# Designing a minibinder against an endonuclease

The starting design is a helical minibinder of 74 residues that rests its first and fourth helices on the target, an endonuclease.

Target sequence: MATKKPKLELEKETRERIASFFRSSGYVVQQEVKNPYGRADIIIKEYLPSGELRVHIVEVKRRNDSNSLKESISQLRHYAMHYGSNTKLYFCTSDKSKLSEESKRIMQANPDILYKVF

Starting design: NLGISMKRLIVYLKNIGEQNPKAKKIYKALYKAYKAGKSEAELKKIFDSFDKKDLKEVKKAVKKHMKTEKILNQ

The two are predicted to dock like this:
Amino acid sequence: MATKKPKLELEKETRERIASFFRSSGYVVQQEVKNPYGRADIIIKEYLPSGELRVHIVEVKRRNDSNSLKESISQLRHYAMHYGSNTKLYFCTSDKSKLSEESKRIMQANPDILYKVF
Amino acid sequence: NLGISMKRLIVYLKNIGEQNPKAKKIYKALYKAYKAGKSEAELKKIFDSFDKKDLKEVKKAVKKHMKTEKILNQ
Repeated sequence: MATKKPKLELEKETRERIASFFRSSGYVVQQEVKNPYGRADIIIKEYLPSGELRVHIVEVKRRNDSNSLKESISQLRHYAMHYGSNTKLYFCTSDKSKLSEESKRIMQANPDILYKVF
Repeated sequence: NLGISMKRLIVYLKNIGEQNPKAKKIYKALYKAYKAGKSEAELKKIFDSFDKKDLKEVKKAVKKHMKTEKILNQ
């Protein structure tokens, strides 16, 4: 029965690679950050022209299946309760597979959450 | 040369300056002048007055930051 999954990058490796990429591009990056409402895999911060701080909240999953999306969306929504209007939400994965029809519907229902493949 | 306004450049330098001392130094000078009401042209002159080697490094960092910004906003 249990065969090894396809050789996708480990979630930790993907998270570290994403964090390093943004840090090397001059962003302030924090990893595995907790607040009263949850934990985020990556937080990226930047100042806007207005002087306000924008917070990018990133969840990293190894797979892009519907369960991974649902779990990540819940984690993003809970963590974001701590922040105001200058917050953006991201689902990031190294999984290059096409989204299933269910996964597409989930992302269409959450248009404020950006889907990125790294 | 970067194809952006000096106001946008100041914001990029503020962000990059968190980890890049040369960018932070340039940011401080430009922001001070910006708050003093200096024009776009005056700000560009101040920017261009910095060491050419430092400007080359900082411009490269700004271009990289700008490309990465598109990932976050698209």

On binder helix 1, Arg8, Val11, Lys14 and Asn15 lie along target residues Glu46 to Pro49, while Glu18 and Gln19 reach target Val28 and Tyr27. On helix 4, Lys64 and His65 meet target Ser24 and Ser25, and Thr68, Ile71 and Leu72 cover an aromatic patch that includes target Phe21, Phe22, Tyr27 and Tyr90.

All structures and binding outcomes here are computed predictions, with no measurements behind them. Each variant is made from, and compared with, the best design so far, called the reference.

## Helix 4 and the aromatic patch

Judged against the reference, the E69V/N73Y variant's predicted hold is neither firmer nor looser. Val69 removes a negative charge near target Glu46, and Tyr73 hydrogen-bonds to target Glu46 and Arg54. Losses, including position 69's backbone bond to target Tyr27, may offset these gains. Neither mutation is kept.

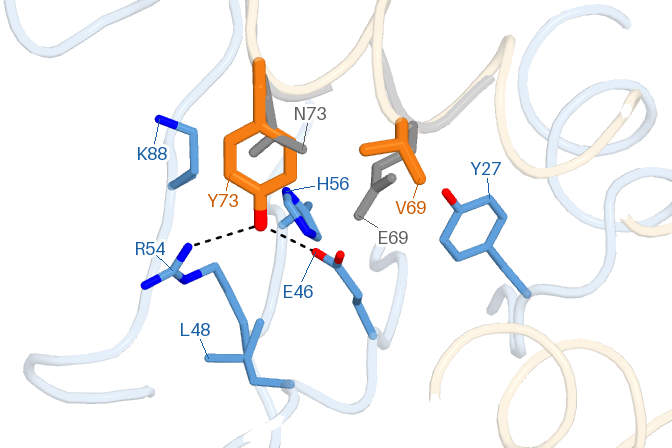
E69V and N73Y near target Tyr27, Glu46 and Arg54, with old side chains gray, new ones orange and target residues blue. Only one of the repeated predictions is pictured each time, with dashes for its possible hydrogen bonds; a bond that most other predictions lack is treated as absent in the text.

Once D48E and I71A are made, the binder is expected to grip more loosely. Position 48 has no steady target contact in either form. Ala71 keeps the backbone bond to target Lys116 but no longer reaches Phe21, so lost hydrophobic contact is a plausible cause.

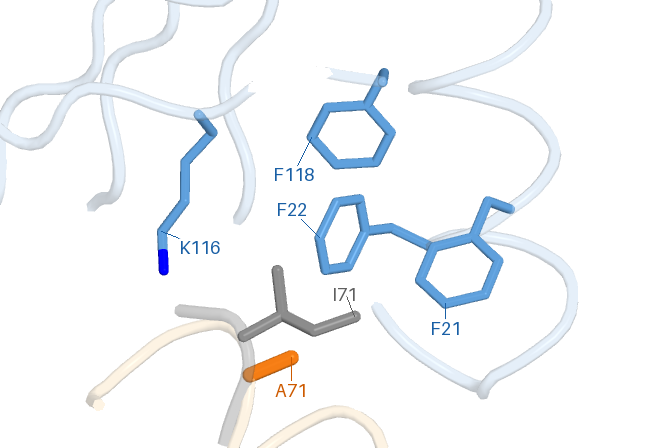
I71A beside target Phe21, Phe22, Lys116 and Phe118.

The prediction is that R8M with E69P greatly weakens binding. Arg8 originally leans on target Pro49, and the Glu69 backbone bonds to target Tyr27. The variant cannot be placed reliably, so its contacts are unknown. Proline may disrupt helix 4, though its effect is not isolated.

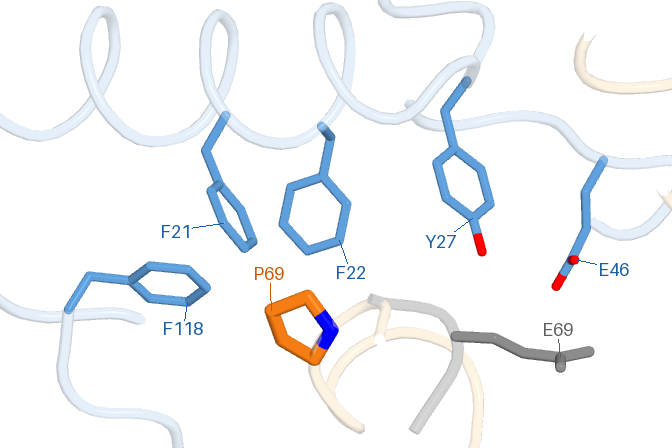
E69P, laid onto the earlier design's pose, near target Tyr27 and Glu46.

## Contacts around target Ser25 and Tyr47

Against the reference, the I16N/K64M variant's modelled hold is looser. Position 16 only grazes the target either way. Met64 still touches target Ser25 but loses lysine's hydrogen bond to Ser24, a polar contact that may matter.

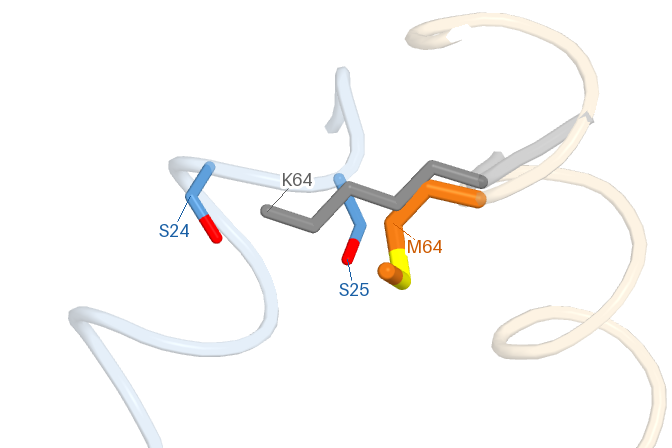
K64M beside target Ser24 and Ser25.

With K64Y alone, the binder is again predicted to grip more loosely. The ring adds contact with target Phe21, but the Ser24 hydrogen bond goes, as do some helix 1 contacts. Both replacements suggest that lysine suits this serine edge better than a more hydrophobic side chain.

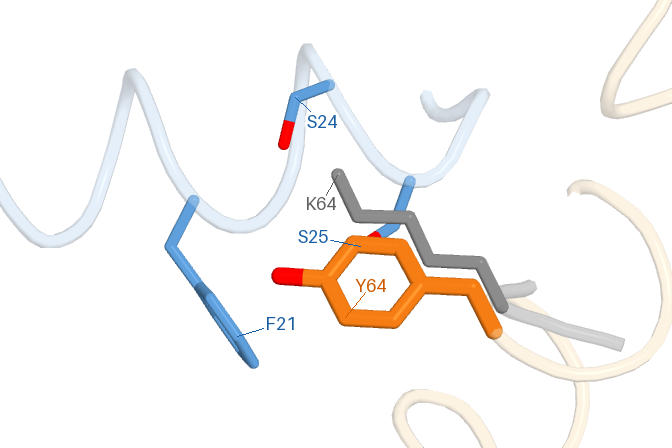
K64Y against target Phe21, Ser24 and Ser25.

V11I with N15S is predicted to weaken binding. Ile11 trades target Leu48 for Tyr47 while staying on Pro49. Asn15 nestles against target Glu46 and Tyr47 and bonds to the Tyr47 backbone, whereas serine appears too short to do either. The starting design remains the reference.

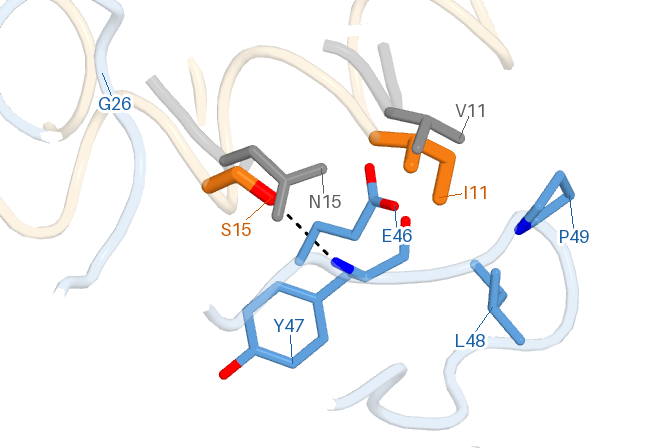
V11I and N15S along target Glu46, Tyr47, Leu48 and Pro49.

## Helix 4 over target Tyr27

Judged against the reference, the D48E/T68G variant's predicted hold is firmer. Glu48 makes no lasting target contact. Thr68 presses on target Phe21, Phe22 and Tyr27, which glycine only skims, yet binder Ile71 now reaches target Phe22. Removing the side chain may let the helix settle better, although neither mutation is tested alone. Both are carried forward.

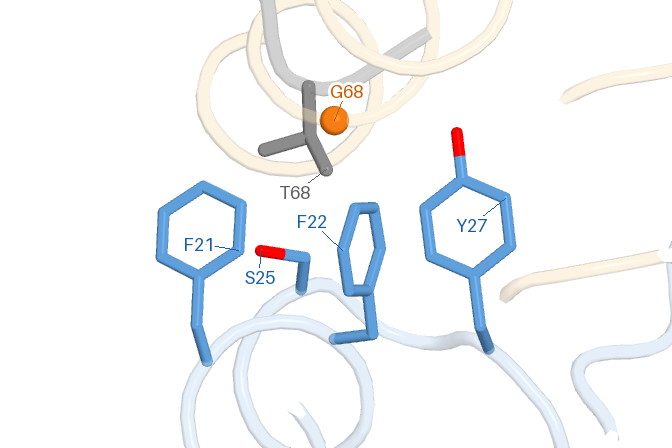
T68G facing target Phe21, Phe22, Ser25 and Tyr27.

Once E69F is added, the binder is expected to grip more tightly than this new reference. Phe69 only brushes target Ser25, Tyr27 and Glu46, but the like charge beside Glu46 is gone. The backbones of binder Lys64 and His65 gain bonds to target Ser25, and Gln19 meets target Val28. Charge relief and a shift in seating may both help. E69F joins the reference.

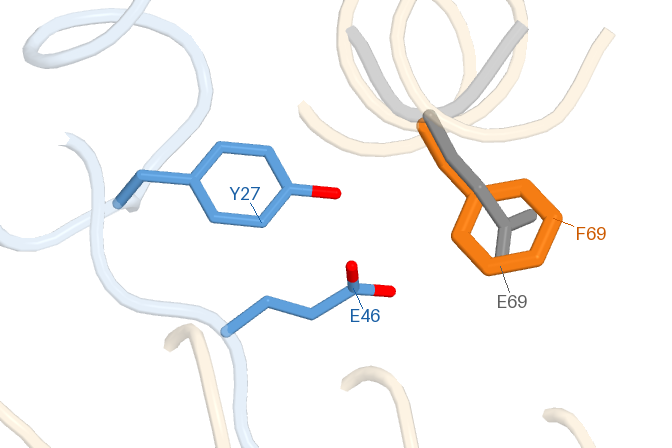
E69F beside target Tyr27 and Glu46.

## Helix 1 at target Val28 and Tyr47

The prediction is that K14Q with Q19R weakens binding. Gln14 preserves the contact with target Tyr47. Arg19 loses glutamine's bond to the target Tyr27 backbone and its contact with Val28, making it the likelier cause.

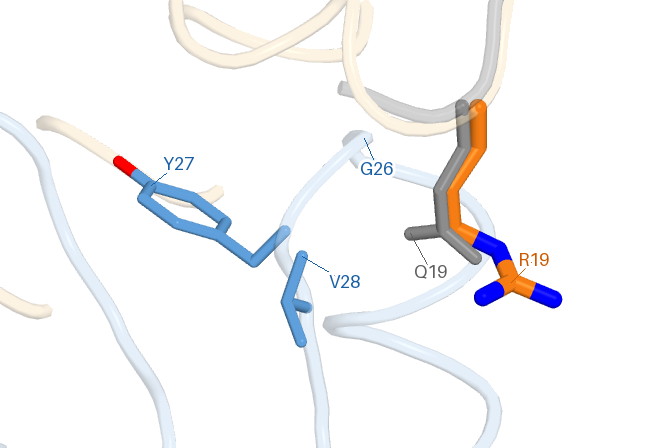
Q19R near target Gly26, Tyr27 and Val28.

The E18F variant's computed hold is about as firm as the reference's. Phenylalanine lies against target Val28 and Tyr47 as glutamate does, while binder Gln19 slips off Val28. The ring seems to offer no net benefit, and Glu18 stays.

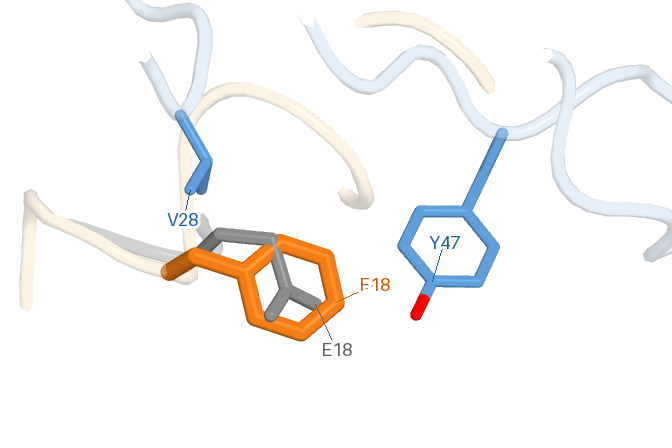
E18F against target Val28 and Tyr47.

## The C-terminal turns of helix 4

With F69Y and L72F, the binder is predicted to grip far more loosely. Tyr69 gains a backbone bond to target Tyr27, and Phe72 keeps leucine's partners, including target Phe22, Ile44 and Tyr90. These local contacts do not explain the drop. Elsewhere, binder Glu18 and Gln19 lose their packing against target Val28, hinting that added bulk shifts the binder.

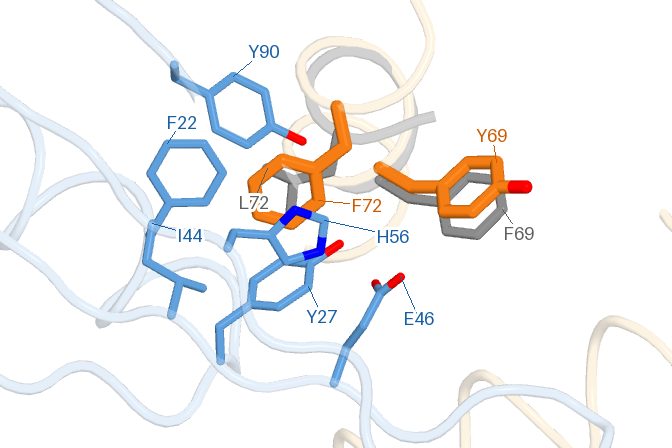
F69Y and L72F among target Phe22, Tyr27, Ile44, Glu46, His56 and Tyr90.

G68L with F69L is expected to weaken binding greatly. Leu68 lies on the target's aromatic patch, and Leu69 meets target Tyr27 and Glu46 more fully than phenylalanine does. However, binder positions 64, 65 and 68 lose their backbone bonds to target Ser25. A side chain at 68 may prop the helix away, though the change at 69 could also be responsible.

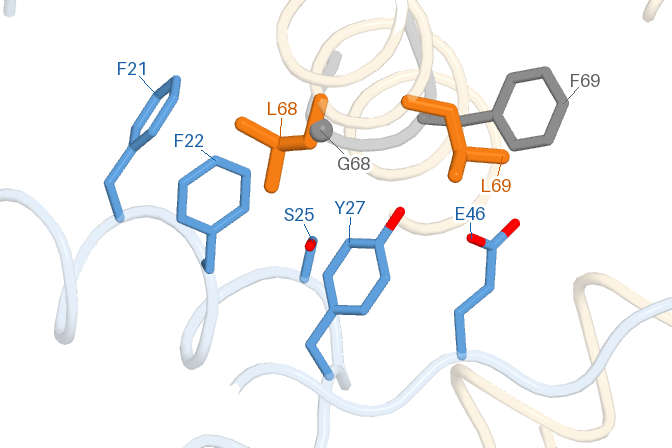
G68L and F69L by target Phe21, Phe22, Ser25, Tyr27 and Glu46.

Judged against the reference, the E18A/L72W variant's modelled hold is far looser. Ala18 leaves target Tyr47 and scarcely reaches Val28. Trp72 abandons target Tyr27, Ile44 and His56 for a site including Val58, Cys92 and Phe118. This suggests that tryptophan cannot fit where leucine sits, but either mutation may contribute.

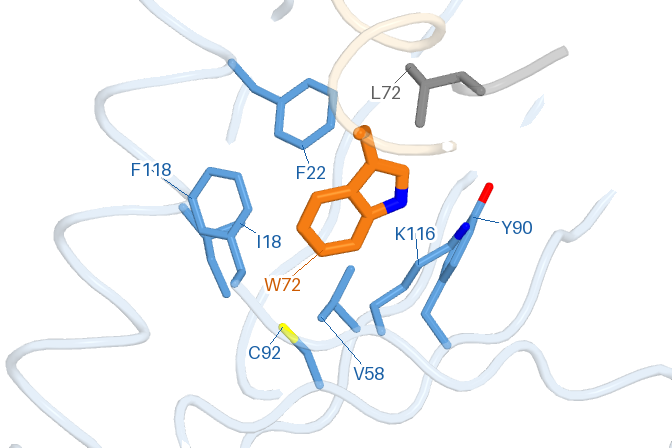
L72W, with the old binder laid onto the new pose, near target Phe22, Val58, Tyr90 and Phe118.

Once F69Y is made alone, the binder is predicted to grip about as tightly as the reference. Light contact gives way to a backbone bond to target Tyr27, and the hydroxyl seems tolerated. This points to L72F, alone or in combination, as the problem in the earlier pair. Phe69 stays.

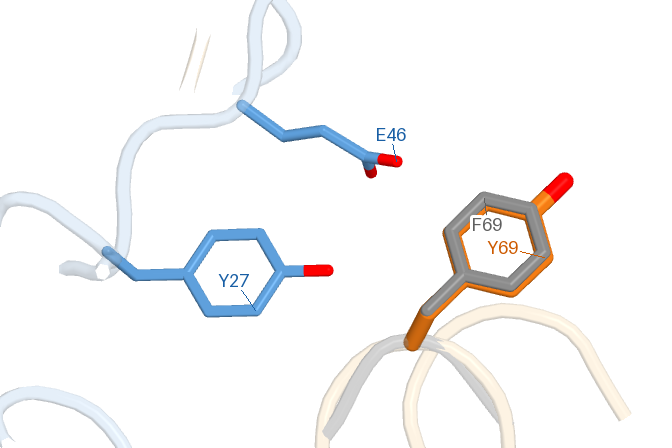
F69Y beside target Tyr27 and Glu46.

The prediction is that F69V sharply weakens binding. Val69 also bonds through its backbone to target Tyr27, but binder His65 and Gly68 lose their backbone bonds to target Ser25. Lacking a negative charge is apparently not enough. An aromatic ring may support this seating, while β-branched valine suits helices less well. The earlier Val69 variant had no ring at this position to lose.

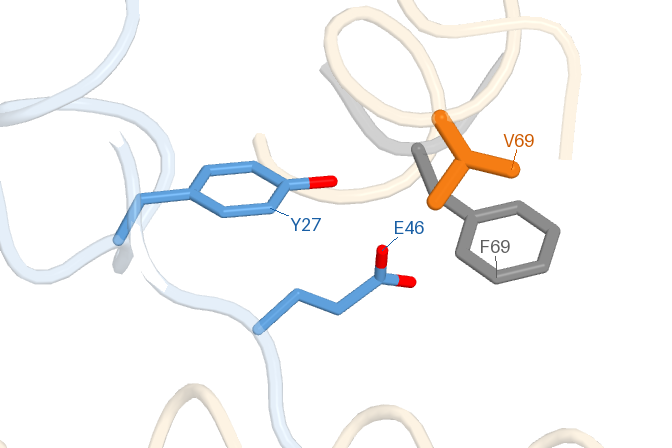
F69V beside target Tyr27 and Glu46.

Against the reference, the I71W/Q74N variant's predicted hold is looser. Trp71 leaves target Phe21 and spreads to Val58, Tyr90 and Cys92, while the shorter Asn74 loses the hydrogen bond to target Lys116. The backbone bonds from binder His65 and Gly68 to target Ser25 also go, so the broader contact may come at the expense of fit.

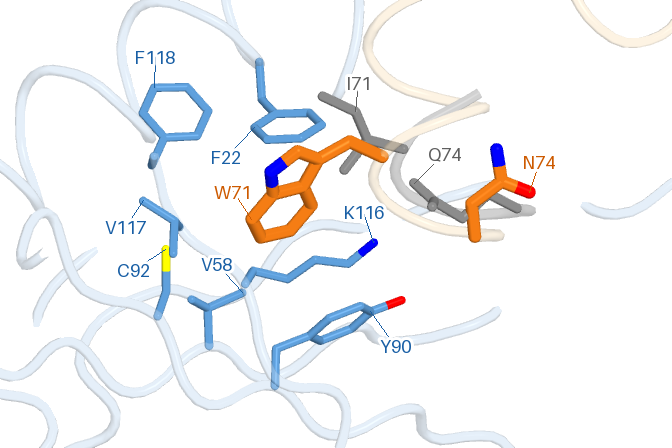
I71W and Q74N near target Phe22, Val58, Tyr90, Lys116 and Phe118.

## The whole interface

The best design carries D48E, T68G and E69F. Its predicted binding is far better than the starting design's, and its interface is modelled with confidence.

Final design: NLGISMKRLIVYLKNIGEQNPKAKKIYKALYKAYKAGKSEAELKKIFESFDKKDLKEVKKAVKKHMKGFKILNQ

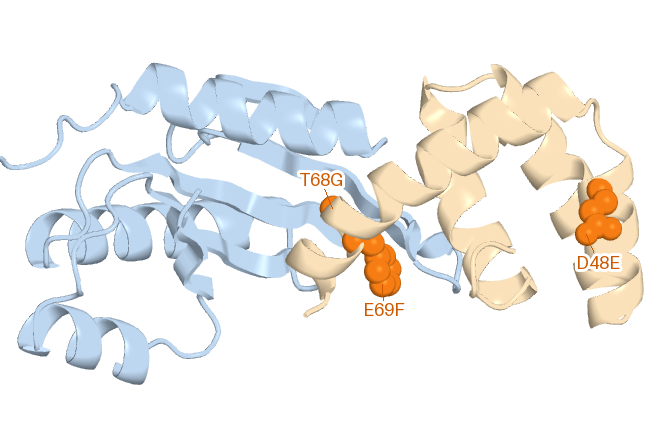
The final complex, with the target pale blue, the binder pale orange and the changes D48E, T68G and E69F as orange spheres.

The predictions favor a helix 4 whose backbone bonds to target Ser25, with glycine at 68 and phenylalanine or tyrosine at 69. They favor the aliphatic Ile71 and Leu72 on the target's aromatic patch, flanked by Lys64 and by Asn73 and Gln74, which bond to target Glu46 and Lys116. On helix 1, they favor the amides Asn15 and Gln19, which reach the target backbone at Tyr47 and Tyr27, while position 18 accepts glutamate or phenylalanine.

They disfavor glutamate or valine at 69 and tyrosine at 64. Paired mutations also caution against proline in helix 4, bulk at 68, alanine at 71 and large rings at 71 or 72, even where the new side chain touches more of the target.